Reading a minibinder interface on GreAB

The target is the transcription elongation factor GreAB, possibly just one domain of it. The site is a patch of strands and loops where nonpolar side chains lie among acidic ones. The binder is a helical protein of 91 residues. Every structure and binding outcome described here comes from computational prediction, not from experiment.

Target sequence: MKQKLVRQITARLKQQLHTMNEAAKASTEASTGDEGKAEGKYDTRALEASYLAGAQAEQSKALAHSLHVFENLELDDFSPGDPIGPGALVETELDGEISYYLLTPCAGGISIDYELGELTTLSPEAPLYQNLLERSTGDILDDSGMMILEIS

Starting binder: SKEEEKELFLKIFEKYVEELRDQGYDEVADAIEKLLKEKGLSPKEFTRETFLAILKIGDKNEEGARTLLKLMRKFIRRLRKLRKKIKKLKQ

A model of the two together, with the target as the first chain:
């Protein structure tokens, strides 16, 4: 069940990596082509393109790492009485709307349509990830009013 | 219009009441109809209160809570569909 979600998120990561690699390729071409030639005092366009290409290459490495993690990821199932932990799929209600959160080891912030609402991945860096840990079905988060409906 | 939206939301509540009666939950259905007539029902408040009540029932009657959760999820599915339709009309 959760493995289908892992495959969907993995596909989204592949798409993001492809898009980032195409952007980095375009920036590298701008920095090394005729547009990169310096004229006058300083031609900042080529320098800016080179700097952007370097930053995008670092982001692409991070995405590739996340993709590798997800390609080998197996998430444990949770029983109805279990508190939330890493790998949990959490169904919530807030303001009459249902949302889903998947506690993943990395690649937080990916959203997909899922059942009765939107599913968003949360990585440990996310404040919501930390706020959800150890919560049980029926708990209400004090800061938002979010209610936990189901853990799986 | 806002009046048309309110009438559509009321139809979703009425269908939920019908489903409750079909499953034998007449007392719950009566309570909801009374709230509709006397105070109206905010979808947000109704959703929160209903899930709270169902989860508390689960402590004593797990099978009954599952049936009520299925019905409530049907209500939520209809509500989500209506909200999407209204959102498109406002674009």
């Amino acid at each position: 069940m959760k493995q289908k979600l892992v495959r969907q998120i993995t596909a989204r990561l592949k798409q993001q990596l492809h898009t980032m690699n195409e952007a980095a390729k375009a920036s590298t071409e701008a920095s090394t082509g005729d547009e990169g030639k310096a004229e006058g005092k300083y031609d900042t366009r080529a320098l800016e393109a080179s700097y952007l290409a370097g930053a995008q290459a670092e982001q692409s490495k991070a995405l590739a790492h996340s993709l590798h993690v997800f390609e080998n990821l197996e998430l444990d199932d949770f029983s109805p009485g279990d508190p939330i932990g890493p790998g949990a799929l959490v169904e919530t209600e807030l303001d009459g709307e249902i949302s889903y959160y998947l506690l993943t080891p990395c690649a937080g912030g990916i959203s997909i349509d899922y059942e009765l609402g939107e599913l968003t991945t949360l990585s440990p860096e996310a404040p919501l990830y930390q706020n959800l840990l150890e919560r049980s079905t029926g708990d209400i988060l004090d800061d938002s009013g979010m209610m936990i409906l189901e853990i799986s | 219009s806002k009046e048309e939206e309110k009438e559509l939301f009321l139809k979703i509540f009425e269908k939920y009441v019908e489903e409750l009666r079909d499953q034998g939950y007449d007392e719950v259905a009566d309570a909801i109809e009374k709230l509709l007539k006397e105070k109206g029902l905010s979808p947000k408040e109704f959703t929160r209160e209903t899930f709270l009540a169902i989860l508390k029932i689960g402590d004593k009657n797990e099978e009954g809570a599952r049936t009520l959760l299925k019905l409530m999820r049907k209500f939520i599915r209809r509500l989500r569909k209506l909200r999407k339709k209204i959102k498109k009309l406002k674009q």

The binder meets the site with its third and fourth helices. Each variant is compared with the parent sequence, the best design up to that point. Mutations are always in the binder, and the residues they touch belong to the target.

1. Binder Arg83, on helix 4, hydrogen-bonds to the backbone of target Gly96. What does R83L do? Prediction: The ranking is about level, and the parent stays. Leu83 finds no lasting partner, and binder Arg80 loses its contacts with Asp113 and Gly117, suggesting that these interactions matter little.

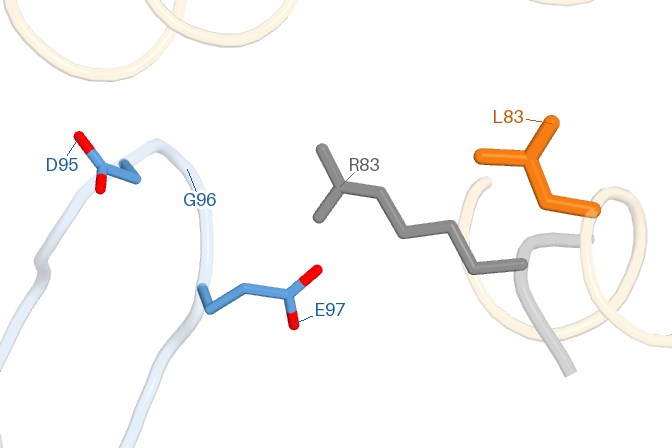
R83L near target Asp95, Gly96 and Glu97, with the old side chain gray, the new one orange and target residues blue. Each close-up shows one of several predicted models, with close polar atoms joined by dashes; some don't hold up in repeat predictions, and the text doesn't count them.

2. On helix 3, binder Lys44 rests against Asp95. Binder Arg48 forms a salt bridge with Glu93, hydrogen-bonds to the Glu93 and Gly145 backbones, and lies against Met147. How do K44S and R48Y fare together? Prediction: The variant ranks far lower, with no reliable placement on the target. Removing two positive charges beside acidic residues is a plausible cause.

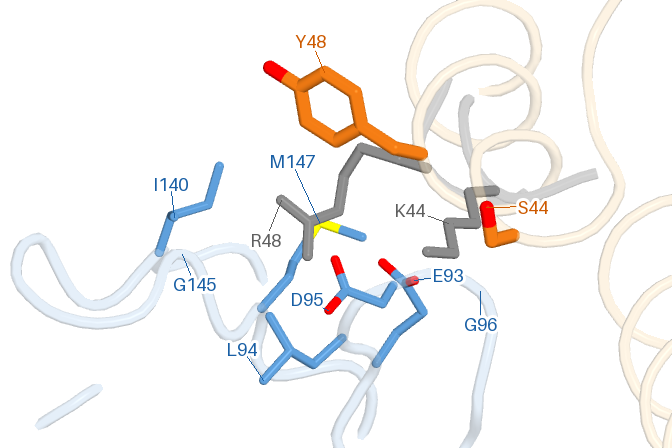
R48Y and K44S overlaid on the parent's pose, near target Glu93, Asp95, Gly145 and Met147.

3. Binder Leu55, on helix 3, grazes Thr137, Gly138, Ile148 and Leu149, Arg83 bonds to Gly96, and loop residues Tyr25 and Leu41 make no lasting target contact. What follows from Y25F, L41K, L55Q and R83K? Prediction: This variant is inferior by the score. Lys83 gains a salt bridge to Glu97, while Gln55 only skims the surface. A polar amide may suit that largely nonpolar spot poorly, though the loop mutations could also contribute.

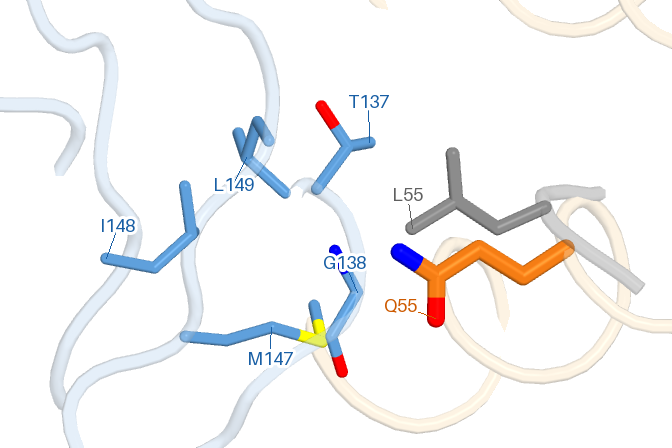
L55Q near target Thr137, Gly138, Met147, Ile148 and Leu149.

4. Binder Leu55 makes only glancing contacts, as does Ile76 on helix 4 with Gly96, Ile98 and Leu116. Arg80 pairs with Asp113, lies against Leu116 and Gly117, and bonds to the Leu116 backbone, while Ala31 on helix 2 has no target partner. What about A31V, L55F, I76L and R80K? Prediction: The variant ranks higher and becomes the parent sequence. Phe55 settles against Thr137, Gly138, Met147 and Leu149, Leu76 meets Ile98, and Lys80 keeps only the backbone bond. Fuller nonpolar packing probably helps, but this variant alone cannot apportion the credit.

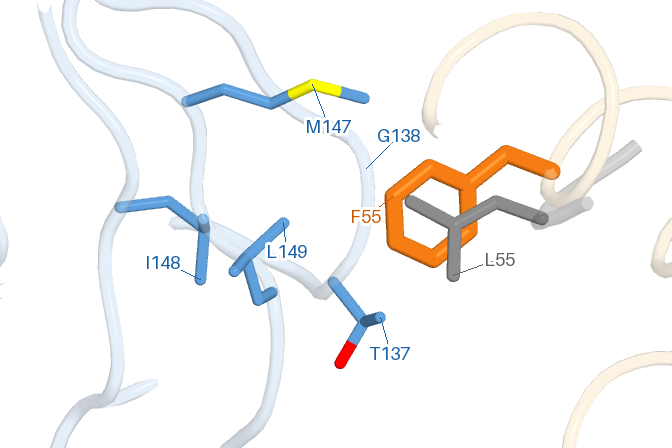
L55F near target Thr137, Gly138, Met147, Ile148 and Leu149.

5. Binder Ala65 and Lys85, both on helix 4, have no persistent target contact. Do A65K and K85E make a difference? Prediction: The pair is superior by the score, and both mutations are carried forward. Lys65 just brushes Thr137 and Glu85 has no target partner, so the contacts do not explain the gain.

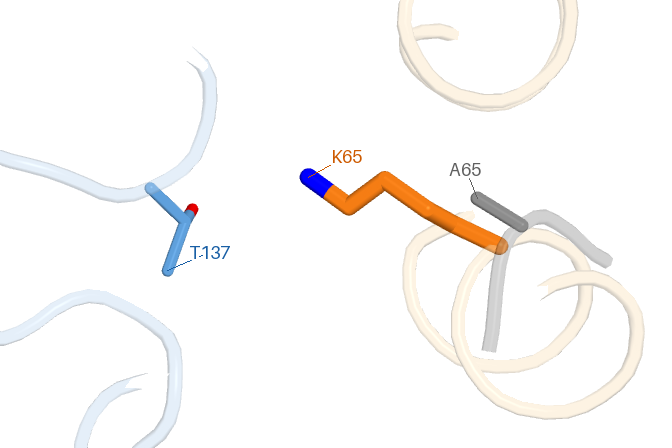
A65K beside target Thr137.

6. Binder Phe51, on helix 3, lies against Glu93, Ile98, Met147 and Leu149, sharing the last two with Phe55. What happens with F51E and F55Y? Prediction: The ranking falls steeply, and no dependable pose emerges. Glu51 would put a negative charge on nonpolar surface next to Glu93, a likely penalty, though Tyr55 may be costly too.

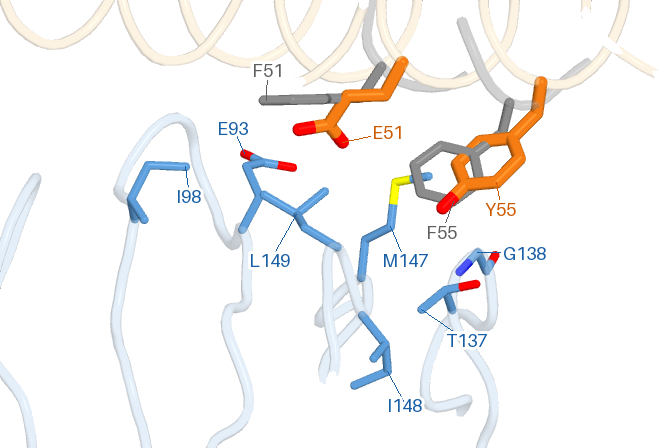
F51E and F55Y overlaid on the parent's pose, near target Glu93, Ile98, Met147 and Leu149.

7. Binder Phe55 covers its patch by Met147. On helix 4, Glu62 grazes Pro80, Arg73 pairs with Glu91 and Glu150, and Arg77 pairs with Glu115, both arginines also touching Leu116. Where do F55D, E62D, R73M and R77N lead? Prediction: The variant is far inferior by the score, and its placement is uncertain. Losing an aromatic ring or the salt bridges could each account for this.

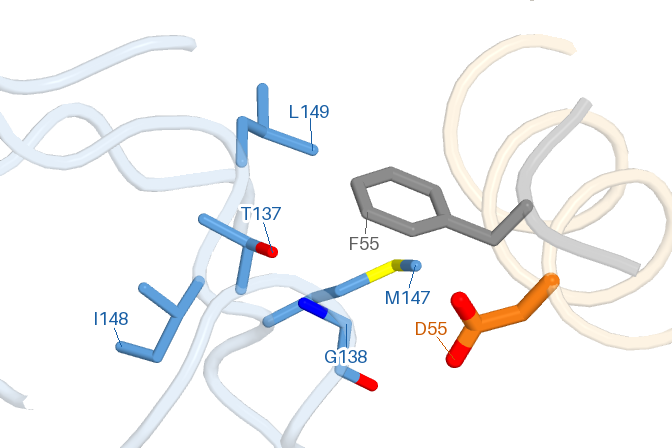
F55D overlaid on the parent's pose, near target Thr137, Gly138, Met147 and Leu149.

8. Binder Arg48 engages Glu93, Gly145 and Met147. What is the effect of R48N alone? Prediction: It ranks far lower. Asn48 still touches Glu93 but loses the salt bridge, the backbone bonds and Met147. Binder Lys44 picks up Glu97, while Lys80 loses its bond to Leu116. The short, neutral amide apparently cannot replace arginine's reach and charge.

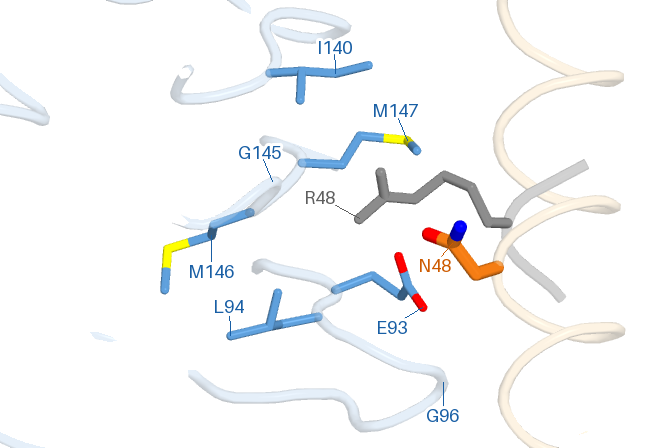
R48N near target Glu93, Gly145 and Met147.

9. Binder Lys44 touches Asp95, Glu62 grazes Pro80, Arg73 bridges Glu91 and Glu150, and Leu76 rests on Ile98. How does the design respond to K44R, E62K, R73Q and L76F? Prediction: It drops far below the parent, without a trustworthy pose. Gln73 cannot form salt bridges and Phe76 may crowd Ile98, but neither explanation is tested separately.

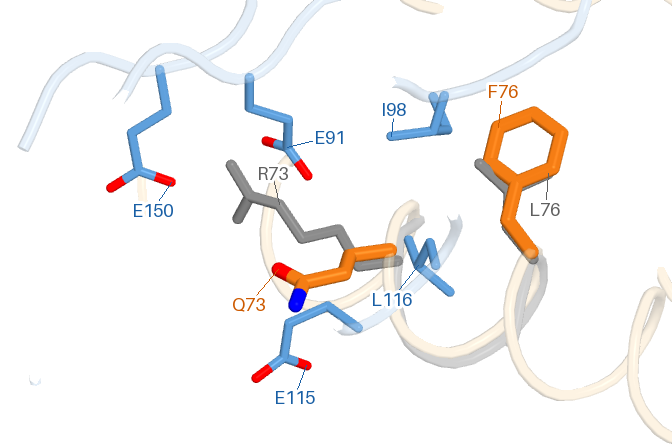
R73Q and L76F overlaid on the parent's pose, near target Glu91, Ile98, Leu116 and Glu150.

10. Binder Phe55 sits against Thr137, Gly138, Met147 and Leu149. What does adding a hydroxyl through F55Y do? Prediction: By the score, the variant is far inferior. Yet Tyr55 keeps those contacts and adds a hydrogen bond to the Leu149 backbone, so the contacts do not explain the fall. Burying the hydroxyl may cost more than the bond repays.

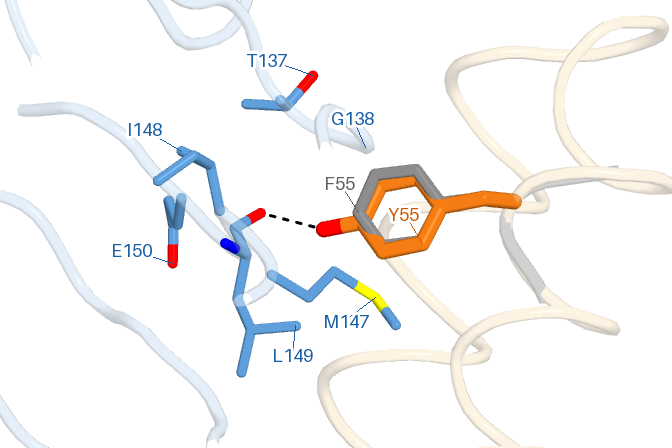
F55Y near target Thr137, Gly138, Met147 and Leu149.

11. Binder Arg48, Leu52 and Phe55 all touch Met147 from helix 3, and Leu76 touches Ile98. What comes of R48Y, L52Y, F55V and L76D? Prediction: The variant ranks much lower and cannot be placed with confidence. Losing Arg48 may be enough, given variant 8, but a smaller residue at 55 and a charge beside Ile98 could add to the damage.

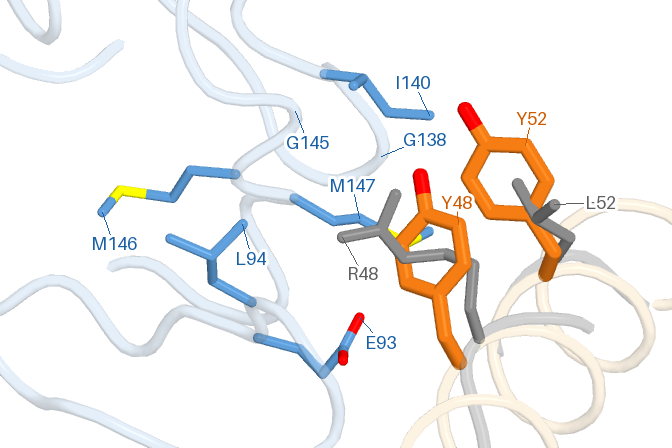
R48Y and L52Y overlaid on the parent's pose, near target Glu93, Gly145 and Met147.

12. Binder Lys80 bonds to the Leu116 backbone, while Pro43 and Lys56 on helix 3 and loop residue Asn61 have no regular target partner. How do P43I, K56E, N61D and K80R compare? Prediction: The score is essentially unchanged, and the parent is kept. Arg80 retains the bond and also leans on Leu116, while the other three stay out of contact. Either long, basic side chain seems to serve at 80.

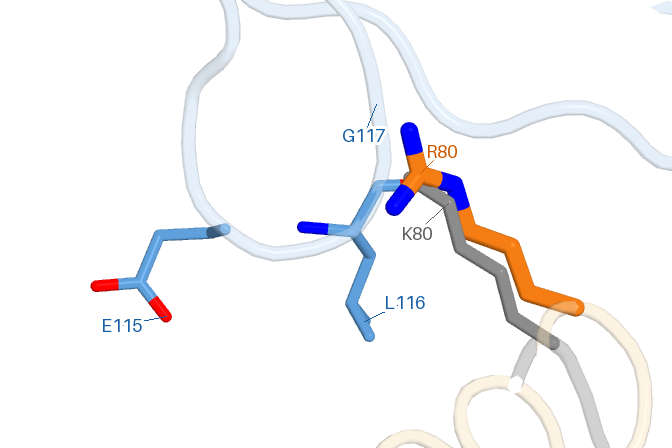
K80R near target Glu115, Leu116 and Gly117.

13. Binder Phe55 spans the surface from Thr137 and Gly138 to Met147 and Leu149. What if F55L restores the original leucine? Prediction: The variant ranks lower. Leu55 holds on to Met147 alone, probably because it covers less surface than the ring. This single reversal supports a real contribution from Phe55 in variant 4.

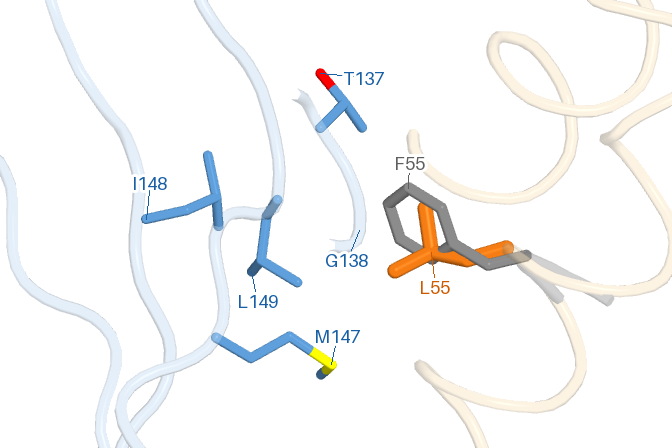
F55L near target Thr137, Gly138, Met147 and Leu149.

14. Binder Glu62 only skims Pro80. What does E62F bring? Prediction: The variant roughly ties with the parent, which stays. Phe62 lies against Pro80 and Gly81, but extra contact on this outlying loop appears to count for little.

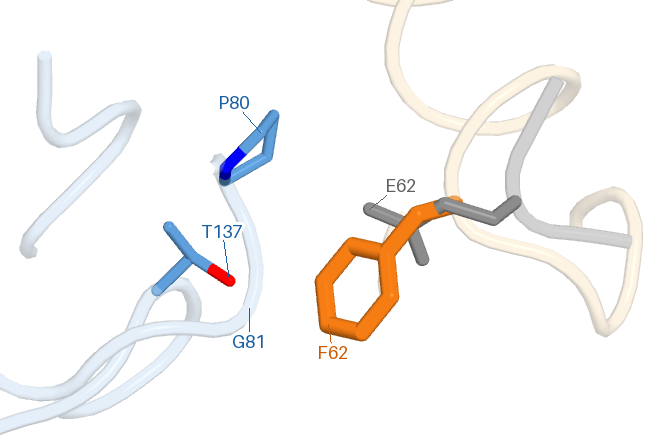
E62F near target Pro80, Gly81 and Thr137.

15. Binder Leu52 rests on Met147. On helix 4, Leu69 grazes Leu149, while Met72 and Lys90 lack target partners. What results from L52Q, L69V, M72A and K90R? Prediction: The combination is inferior by the score. Gln52 still meets Met147 and Val69 skims Glu91 and Leu149, but binder Phe51 loses Ile98. The smaller residues at 69 and 72 may loosen support for that ring, or glutamine may suit methionine less well.

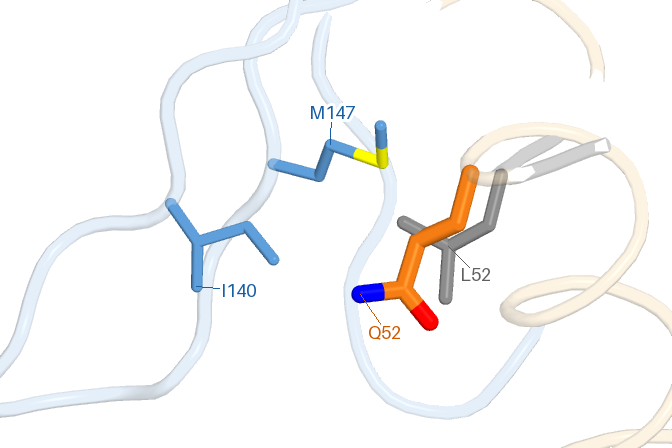
L52Q near target Ile140 and Met147.

16. Binder Phe51 and Phe55 together cover Met147, Leu149 and their surroundings. How do F51Y and F55V fare? Prediction: They rank far lower. Tyr51 keeps the old ring's contacts, but Val55 retains only Gly138, and binder Leu76 loses Ile98. A new hydrogen bond from Lys65 to Thr137 does not compensate. Lost coverage at 55 is a likely cause, although the hydroxyl at 51 may share the blame.

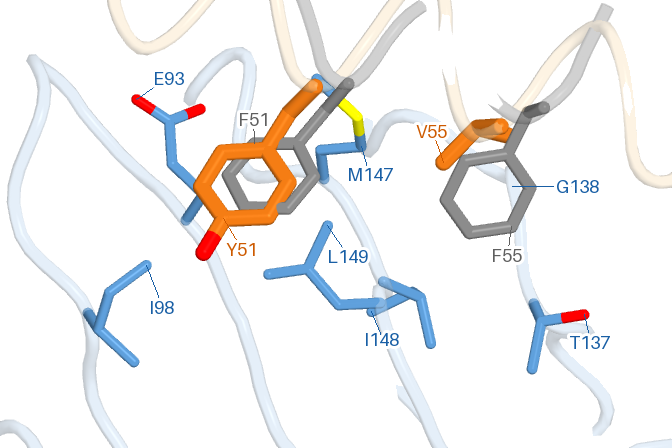
F51Y and F55V near target Glu93, Ile98, Gly138, Met147 and Leu149.

17. Binder Thr47, on helix 3, lies against Gly96. What does T47I do? Prediction: It ranks higher and becomes the parent sequence. Ile47 touches both Gly96 and Glu93. Isoleucine is branched like threonine but larger and nonpolar, so it may fit more snugly against the glycine and the glutamate's carbon chain.

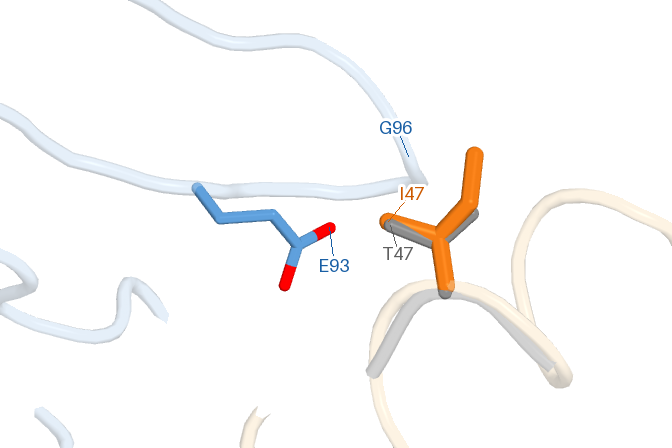
T47I near target Glu93 and Gly96.

Variant 17 is the best design overall, carrying A31V, T47I, L55F, A65K, I76L, R80K and K85E. It ranks far higher than the starting binder, and its interface is predicted with confidence.

Final binder: SKEEEKELFLKIFEKYVEELRDQGYDEVADVIEKLLKEKGLSPKEFIRETFLAIFKIGDKNEEGKRTLLKLMRKFLRRLKKLRKEIKKLKQ

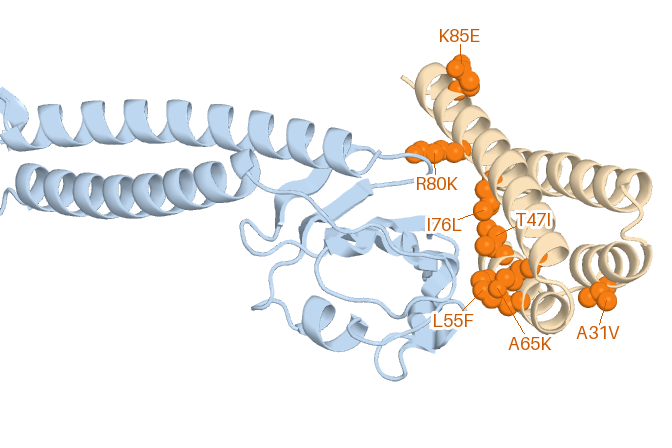
The final complex, with the target pale blue, the binder pale orange and side chains that differ from the start as orange spheres.

The predictions favor a nonpolar center bordered by positive charges. The clearest preferences, each backed by a single mutation, are binder Phe55 over the target's Met147 and Leu149, Arg48 reaching Glu93 and the Gly145 backbone, and Ile47 beside Gly96. Binder Phe51, Leu52 and Leu76 complete the packing on Ile98 and Met147, while Arg73 and Arg77 pair with Glu91, Glu150 and Glu115. Evidence for those five is weaker because they change only in combinations. Position 80 appears to accept lysine or arginine, and positions 62 and 83 look tolerant.

For predicted binding, avoid shrinking Phe55 or giving it a hydroxyl, and avoid a short, neutral residue at 48. Acidic side chains in the nonpolar center and removal of the arginines on its border also look unfavorable. An added hydrogen bond or contact does not by itself earn a higher ranking on this target.